The target was the bacterial hydrogenase maturation factor HypA: MHEYAVTKGLIAIAVEEARKAGASKITLIRLVIGDLSTVIDESVQMYFDMLSEGTVAHGSKLEFRRVSARFHCKDCGIEFEKPKIGFDCPKCGKMGMLTDSGKEFYIESMEIE

The starting antibody Fv had a heavy chain (HC) and a light chain (LC), each numbered sequentially: VH: QVQLVQSGAEVKKPGSSVKVSCKASGGSISRFIISWVRQAPGQGLEWMGWIFAVFGSTNYAQKFQGRVIITADESSNTAYMELNSLKSEDTAVYYCAKMPSFLLSPSTLRLVLVMDIWGQGTMVTVSS VL: DIVLTQTPLSLPVSLGDQASISCRSSQSLVDSDGNTYLHWYLQKPGQSPKLLIYKASNRDSGVPDRFSGSGSGTDFTLKISRVEAEDLGVYFCSQTLQIRSITFGAGTKLELK

Computed backbone of the complex, before any changes:
């Protein structure tokens, strides 16, 4: 359900931008998906195949690039990937703060004809 | 075509808050990053923050962290910027602007984080 | 934050002159993808800013070819081959290499002598 709405929006954006560019077909869509987005590549692919039928996006290859969640330590200033347990800075041991990294879901680029 | 129309000018007292609206047409605001930029009289442009509405993600310039709240309402296709604890130096024109733009080169449409569509601006005057 | 320094701050011209505006960045604006995240905006009197040049050298749709952008790394130039009346206003460079900390140059006012 969540992936349905997201994929529907993805196709709408892709089709509109390709139309503005005068394209007859989209051949590849490169997606950036953050690890915290809860979006599953296979679900996006399944909904894409179903919802893109009859559009210039139909038959496009999807490429998925995952982005790790990253945290910021206020005390030492480093960024670090989410540890398995907790949110503690690996350098100083104090609690890290979540950045916006890892929540991404967007089209990075499209190949068109 | 996407267009951004902002709410009208406001006069505010120091210590109060202002909430400026930015209504989109020709596209769903949930698919944009809406950026807010201000310009004090006779001064340059100062980025305040942005919202990526579909994910509820915001980023604020450090200068405004704790005073600015940027929100979006998909049902009204409108973004909002609220600036709290106003001071006289907050007197400025406040712009919203749409990011990103898909730009073609040569057969690749690539997402570029530029402010390609701007609202008309909202004058906020803070006077005692 | 990345500091952008524009020179000159004021550029008086006669119509038909060539104009050249400089923007220098405190650090390289070239990302690992090879792209340069420096953009130019024009703000005409009483108007909102408008995009002119993106990624250092690419004209936005509808921008006349008398505008050209060049440079890479830290030093960038916007040139106008023959200034027309509609070109008067304030030119800003901007960087989006740091999308979480977007910055602008102070502006260069192109004005009649």
């Amino acid at each position: 359900m969540h992936e349905y709405a997201v994929t529907k929006g993805l196709i709408a954006i892709a089709v509109e931008e390709a139309r503005k560019a005068g394209a007859s077909k989209i051949t590849l869509i490169r997606l950036v998906i953050g690890d915290l987005s809860t979006v599953i590549d296979e679900s996006v692919q399944m909904y894409f195949d179903m919802l893109s039928e009859g559009t210039v996006a139909h038959g496009s290859k999807l490429e998925f690039r995952r982005v790790s969640a990253r945290f910021h330590c206020k005390d030492c200033g480093i960024e670090f990937e989410k540890p398995k347990i907790g949110f503690d800075c690996p350098k100083c041991g104090k609690m890290g703060m979540l950045t916006d990294s890892g929540k991404e879901f967007y089209i990075e680029s499209m190949e068109i004809e | 075509q996407v267009q951004l129309v902002q709410s009208g000018a406001e006069v505010k007292k120091p210590g109060s808050s202002v909430k400026v609206s930015c209504k989109a047409s020709g596209g769903s605001i949930s698919r944009f990053i809406i950026s807010w930029v201000r310009q004090a009289p006779g001064q340059g442009l100062e980025w305040m923050g942005w919202i990526f509405a579909v994910f509820g993600s915001t980023n604020y310039a450090q200068k405004f962290q704790g005073r600015v709240i940027i929100t979006a309402d998909e049902s009204s296709n409108t973004a909002y910027m609220e600036l709290n604890s106003l001071k006289s130096e907050d007197t400025a024109v406040y712009y919203c602007a749409k990011m990103p733009s898909f730009l073609l080169s040569p057969s690749t449409l690539r997402l570029v984080l530029v402010m390609d569509i701007w609202g008309q601006g909202t004058m906020v005057t803070v006077s005692s | 934050d990345i500091v952008l320094t524009q020179t000159p701050l004021s550029l008086p011209v006669s119509l038909g002159d060539q104009a050249s505006i400089s923007c220098r960045s405190s650090q390289s604006l070239v990302d690992s993808d090879g792209n340069t995240y420096l953009h130019w905006y024009l703000q005409k009197p009483g108007q909102s800013p408008k995009l002119l040049i993106y990624k250092a050298s690419n004209r936005d749709s509808g921008v006349p070819d008398r505008f050209s952008g060049s440079g890479s790394g830290t030093d960038f130039t916007l040139k106008i081959s023959r200034v027309e009346a509609e070109d008067l206003g304030v030119y800003f460079c901007s960087q989006t290499l740091q999308i979480r900390s977007i910055t602008f140059g102070a502006g260069t006012k192109l004005e009649l002598k």

All structures and binding effects described here were computed, not measured, and may be mistaken.

Round 1 tested HC F102A in CDR-H3, where the phenylalanine lay against target helix residues I13 and E17 and strand residues I107 and M110. The variant was a much poorer predicted binder than the starting design, and no reliable pose emerged. Alanine probably left a largely hydrophobic space between helix and strand unfilled.

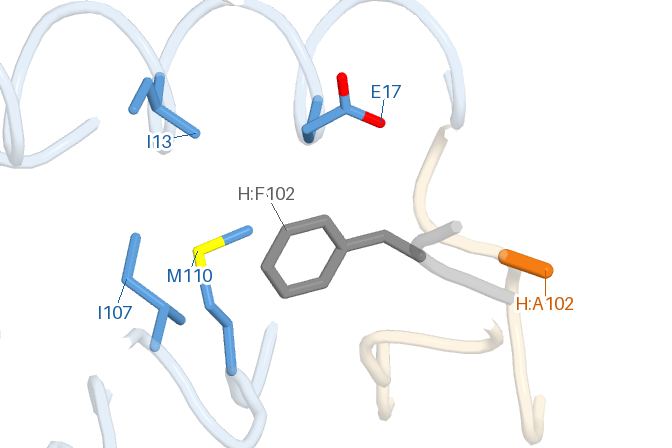
HC F102A with target I13, E17, I107 and M110, showing the old side chain in gray, the new one in orange and target residues in blue. Throughout, dashed lines are the polar contacts of just the one model drawn; only those that persist from model to model count as bonds in the text.

In round 2, HC L111K replaced a CDR-H3 leucine that rested on target Y106 and formed a backbone hydrogen bond with target E108. The swap was predicted to impair binding severely, and the complex could not be modelled with confidence. A flexible, charged lysine was probably a poor substitute for leucine against the aromatic ring.

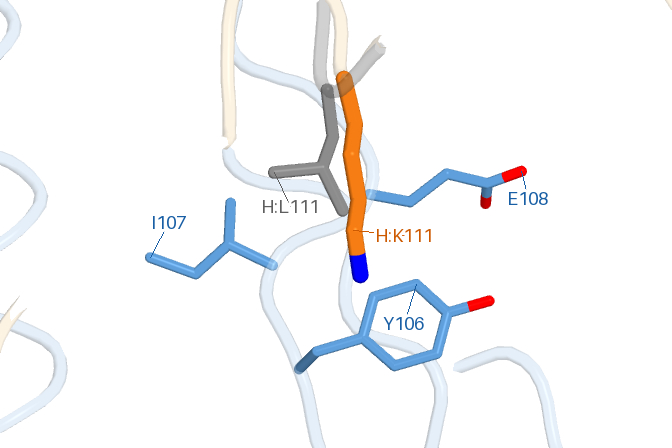
HC L111K with target Y106, I107 and E108.

Round 3 introduced HC T108N at a CDR-H3 threonine that hydrogen-bonded to and packed against target E111. Predicted binding was essentially unchanged, and the swap was not kept. Asparagine only grazed target R30 and S109 through I112. The pose shifted, with HC Y60 gaining packing and a backbone hydrogen bond to target D100 while HC R31 left target I13. These gains may have offset the losses.

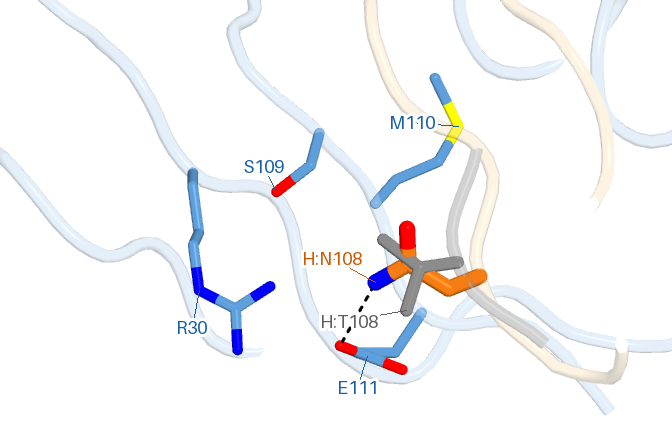
HC T108N with target R30, S109, M110 and E111.

HC L109Y followed in round 4. This CDR-H3 leucine sat among target E17, A21, M110 and I112, its backbone hydrogen-bonded to that of M110. The variant was expected to be a far weaker binder and had no dependable pose. The space between helix and strand may have been too tight for a ring with a polar hydroxyl.

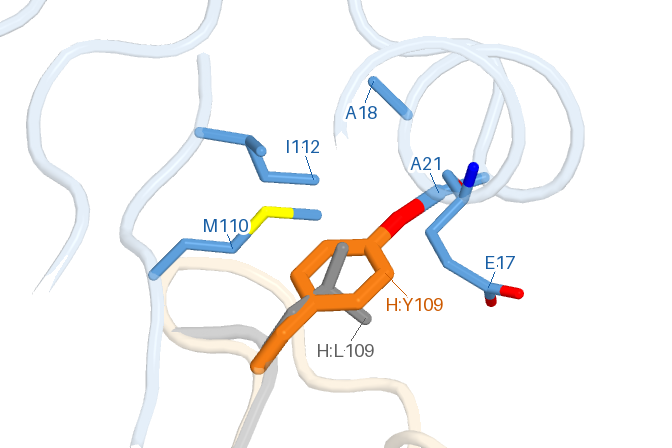
HC L109Y with target E17, A18, A21, M110 and I112.

Round 5 returned to the leucine on target Y106 and E108 with HC L111D. Predicted binding was greatly impaired, and the binder could not be placed reliably. Since both charges fared badly here, the loss of nonpolar packing was a likelier cause than repulsion from target E108 alone.

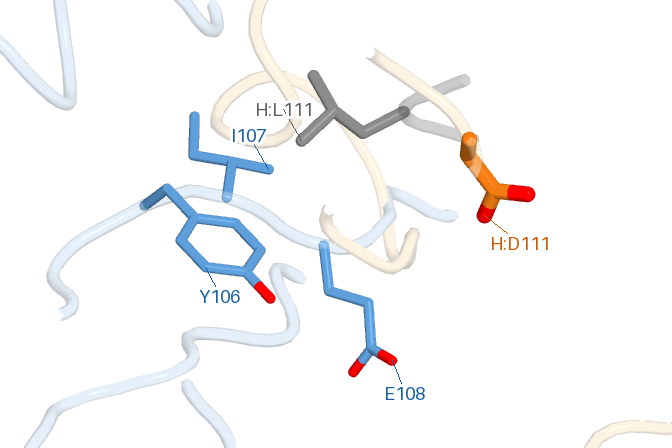
HC L111D, overlaid on the earlier pose, with target Y106, I107 and E108.

In round 6, HC T58L changed a CDR-H2 residue with no consistent target contact. The result was a better predicted binder and became the current lead. Leucine only brushed target D100, the pose shifted, and HC R31 lost its packing on target I13. These contacts did not explain the gain.

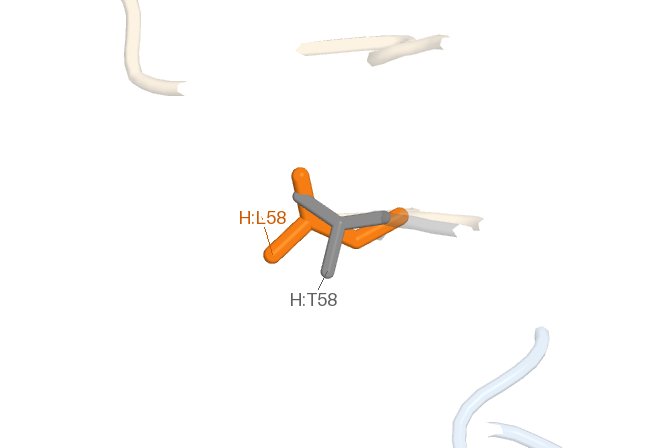
HC T58L, with the old binder overlaid on the new pose and no target residue near enough to draw.

Round 7 added HC N59Y to the current lead, at a CDR-H2 asparagine in light contact with target loop residues D100 and E104. The variant was expected to bind about as well, and the swap was dropped. Tyrosine just reached target K103, and LC R100 gained a hydrogen bond to the backbone of target D100. One marginal contact had apparently been traded for another.

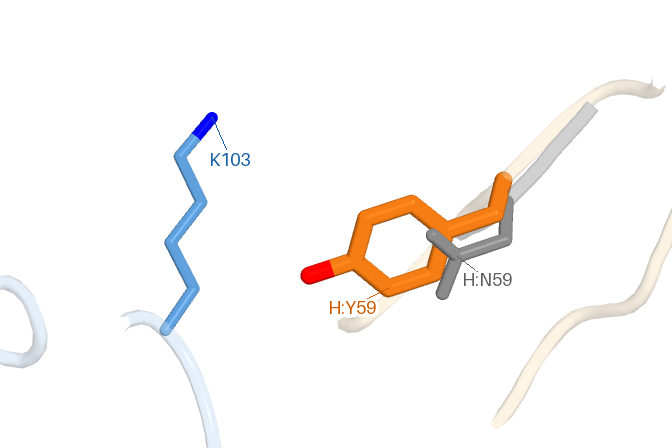
HC N59Y beside target K103, with the old binder overlaid on the new pose.

Round 8 examined HC S107V, at a CDR-H3 serine whose backbone hydrogen-bonded to that of target I112. This swap was predicted to impair binding. The hydrogen bond survived, and packing was gained by HC R31 on target A12 and I13 and by HC L111 on target E108, so the contacts did not account for the decline. A branched valine may have suited the loop's shape less well.

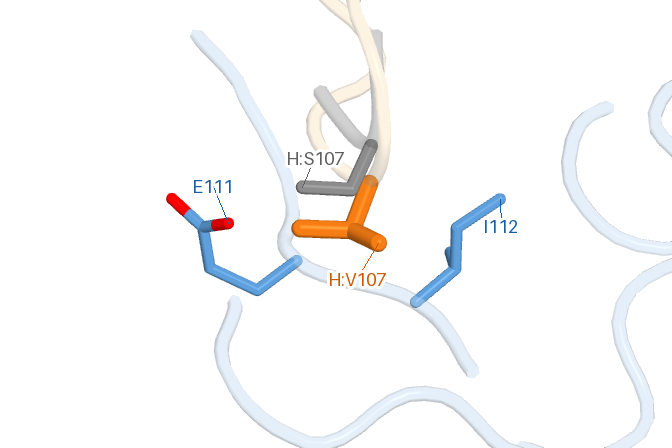
HC S107V with target E111 and I112.

HC T108Y, in round 9, again replaced the threonine bonded to target E111. It gave a much poorer predicted binder with no trustworthy pose. Because asparagine had been tolerated without that hydrogen bond, the bulk of tyrosine was the more plausible problem.

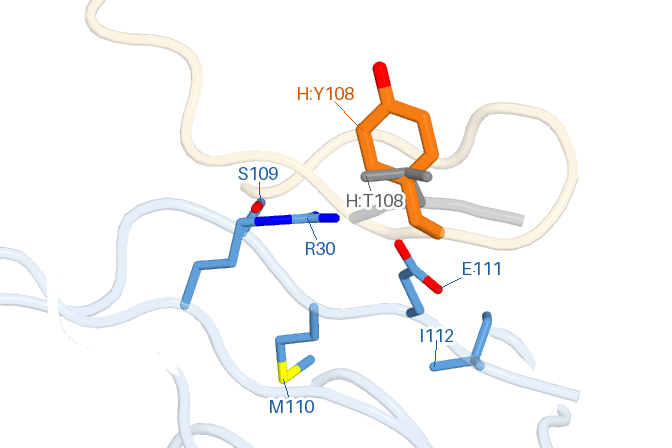
HC T108Y with target R30 and S109 through I112.

Round 10 reversed a charge in CDR-L3 with LC R100D. The arginine had formed a salt bridge with target E104 in the starting design, but in the current lead it only skimmed target S101 and E104. The swap was predicted to leave binding about the same and was not adopted. Aspartate made no lasting contact, while HC Q62 gained a hydrogen bond to the backbone of target G77 and HC Q65 packed on target T99. The arginine seemed to contribute little in this pose.

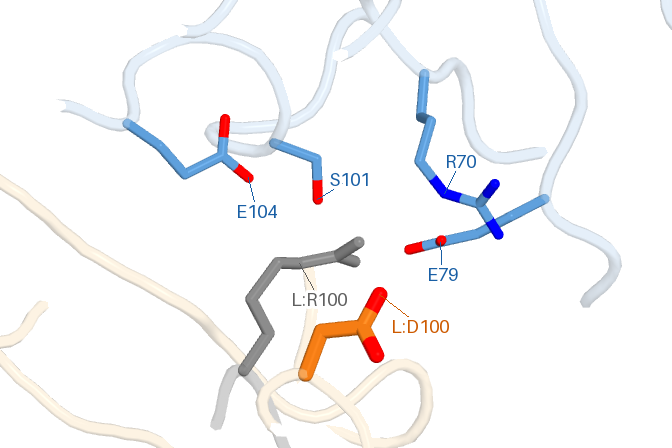
LC R100D with target R70, E79, S101 and E104.

In round 11, HC F55D replaced a CDR-H2 ring that covered target G9, L10, I13, F105 and Y106. The variant was expected to be a much weaker binder, and its pose was uncertain. A short, charged side chain probably could neither fill this hydrophobic patch nor tolerate burial in it.

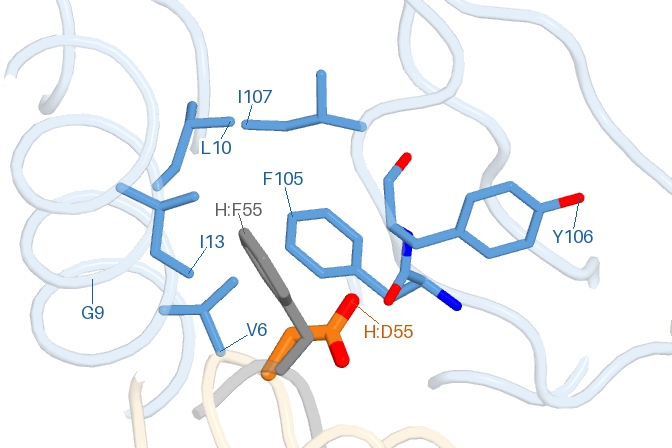
HC F55D, overlaid on the earlier pose, with target V6, G9, L10, I13 and F105 through I107.

Round 12 tested HC L109N at the leucine nestled among target E17, A21, M110 and I112. The swap was predicted to impair binding sharply, and no credible pose was found. Asparagine is near leucine in size but polar, so this result and the tyrosine result together suggested a pocket selective for a medium-sized nonpolar group.

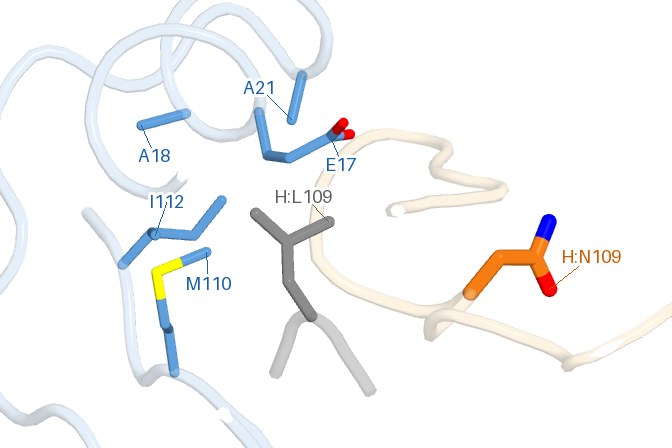
HC L109N, overlaid on the earlier pose, with target E17, A18, A21, M110 and I112.

Round 13 shortened a CDR-H3 side chain with HC L103V, where leucine had no regular contact with the target. The variant was expected to be a stronger binder and took over as the current lead, retaining HC T58L. Valine made no regular contact either. Any benefit was presumably indirect, perhaps through the shape of the loop next to HC F102.

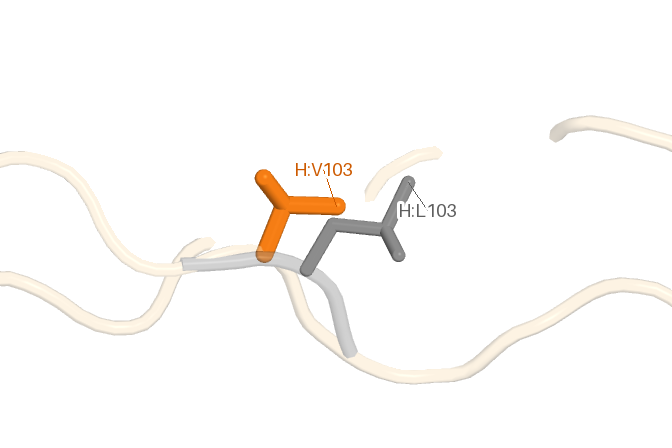
HC L103V, with no target residue near enough to draw.

HC G56F, in round 14, put a ring on a CDR-H2 glycine that lay at the fringe of target K103. The variant was neither a better nor a poorer predicted binder, and the current lead stood. Phenylalanine did pack against target H2 and V6, but this added contact may have been offset by the loss of glycine's backbone freedom.

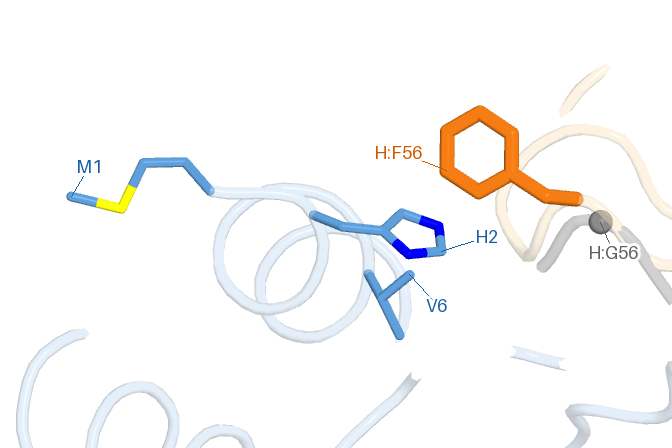
HC G56F with target M1, H2 and V6.

In round 15, HC F52Y added a hydroxyl to a CDR-H2 ring that packed against target I13 and Y106. The swap was predicted to improve binding and joined the current lead. Tyrosine stayed on target Y106 but no longer packed on I13. No new hydrogen bond to the target appeared, leaving the gain unexplained by the contacts.

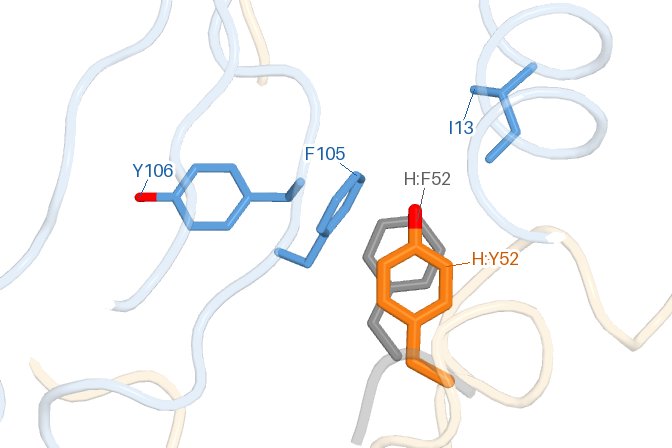
HC F52Y with target I13, F105 and Y106.

Round 16 applied HC Y52L to that same ring on target Y106. A far poorer predicted binder resulted, and the swap was discarded. Leucine lost the packing on target Y106 and made only glancing contact with F105. As phenylalanine and tyrosine had both held Y106, the position appeared to need an aromatic ring, not hydrophobicity alone.

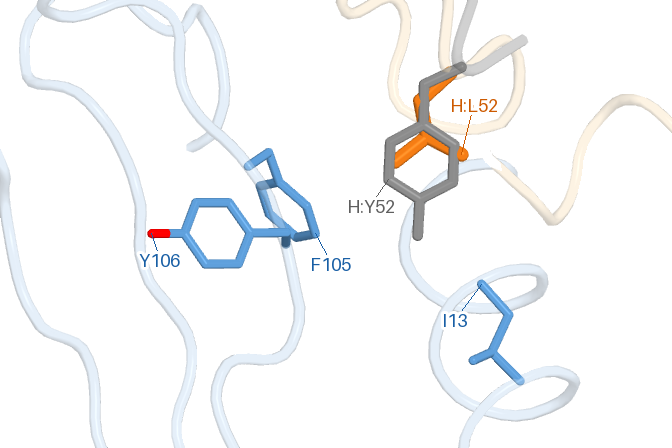
HC Y52L with target I13, F105 and Y106.

The best design carried HC F52Y + T58L + L103V and was expected to be a much stronger binder than the start, although its interface was modelled with only moderate confidence. Its sequence was: VH: QVQLVQSGAEVKKPGSSVKVSCKASGGSISRFIISWVRQAPGQGLEWMGWIYAVFGSLNYAQKFQGRVIITADESSNTAYMELNSLKSEDTAVYYCAKMPSFVLSPSTLRLVLVMDIWGQGTMVTVSS VL: DIVLTQTPLSLPVSLGDQASISCRSSQSLVDSDGNTYLHWYLQKPGQSPKLLIYKASNRDSGVPDRFSGSGSGTDFTLKISRVEAEDLGVYFCSQTLQIRSITFGAGTKLELK

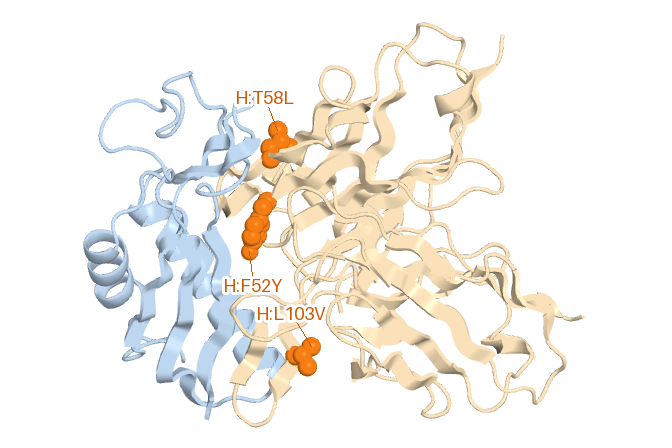
The whole final complex, with the target in pale blue, the binder in pale orange and side chains that differ from the start as orange spheres.

Overall, the predictions favored a binder that ran CDR-H3 along the target's terminal strand, with backbone hydrogen bonds from HC S107, L109 and L111 to target I112, M110 and E108, while covering the nonpolar surface between helix and strands. They favored a large hydrophobic side chain at HC 102 against target I107 and M110, and another at HC 55 against target V6, I13 and F105. Leucine was preferred at HC 109 and HC 111, and an aromatic ring, best tyrosine, at HC 52 against target Y106. Serine suited HC 107, and a compact polar residue suited HC 108 beside target E111. Leucine at HC 58 and valine at HC 103 were predicted to help despite little or no direct contact.

The predictions argued against charged or polar replacements for the hydrophobic anchors at HC 55, 109 and 111, alanine at HC 102, loss of the ring at HC 52, valine at HC 107, and tyrosine at HC 108 or 109. Peripheral swaps at HC 56, HC 59 and LC 100 offered no predicted advantage, even when they added contacts.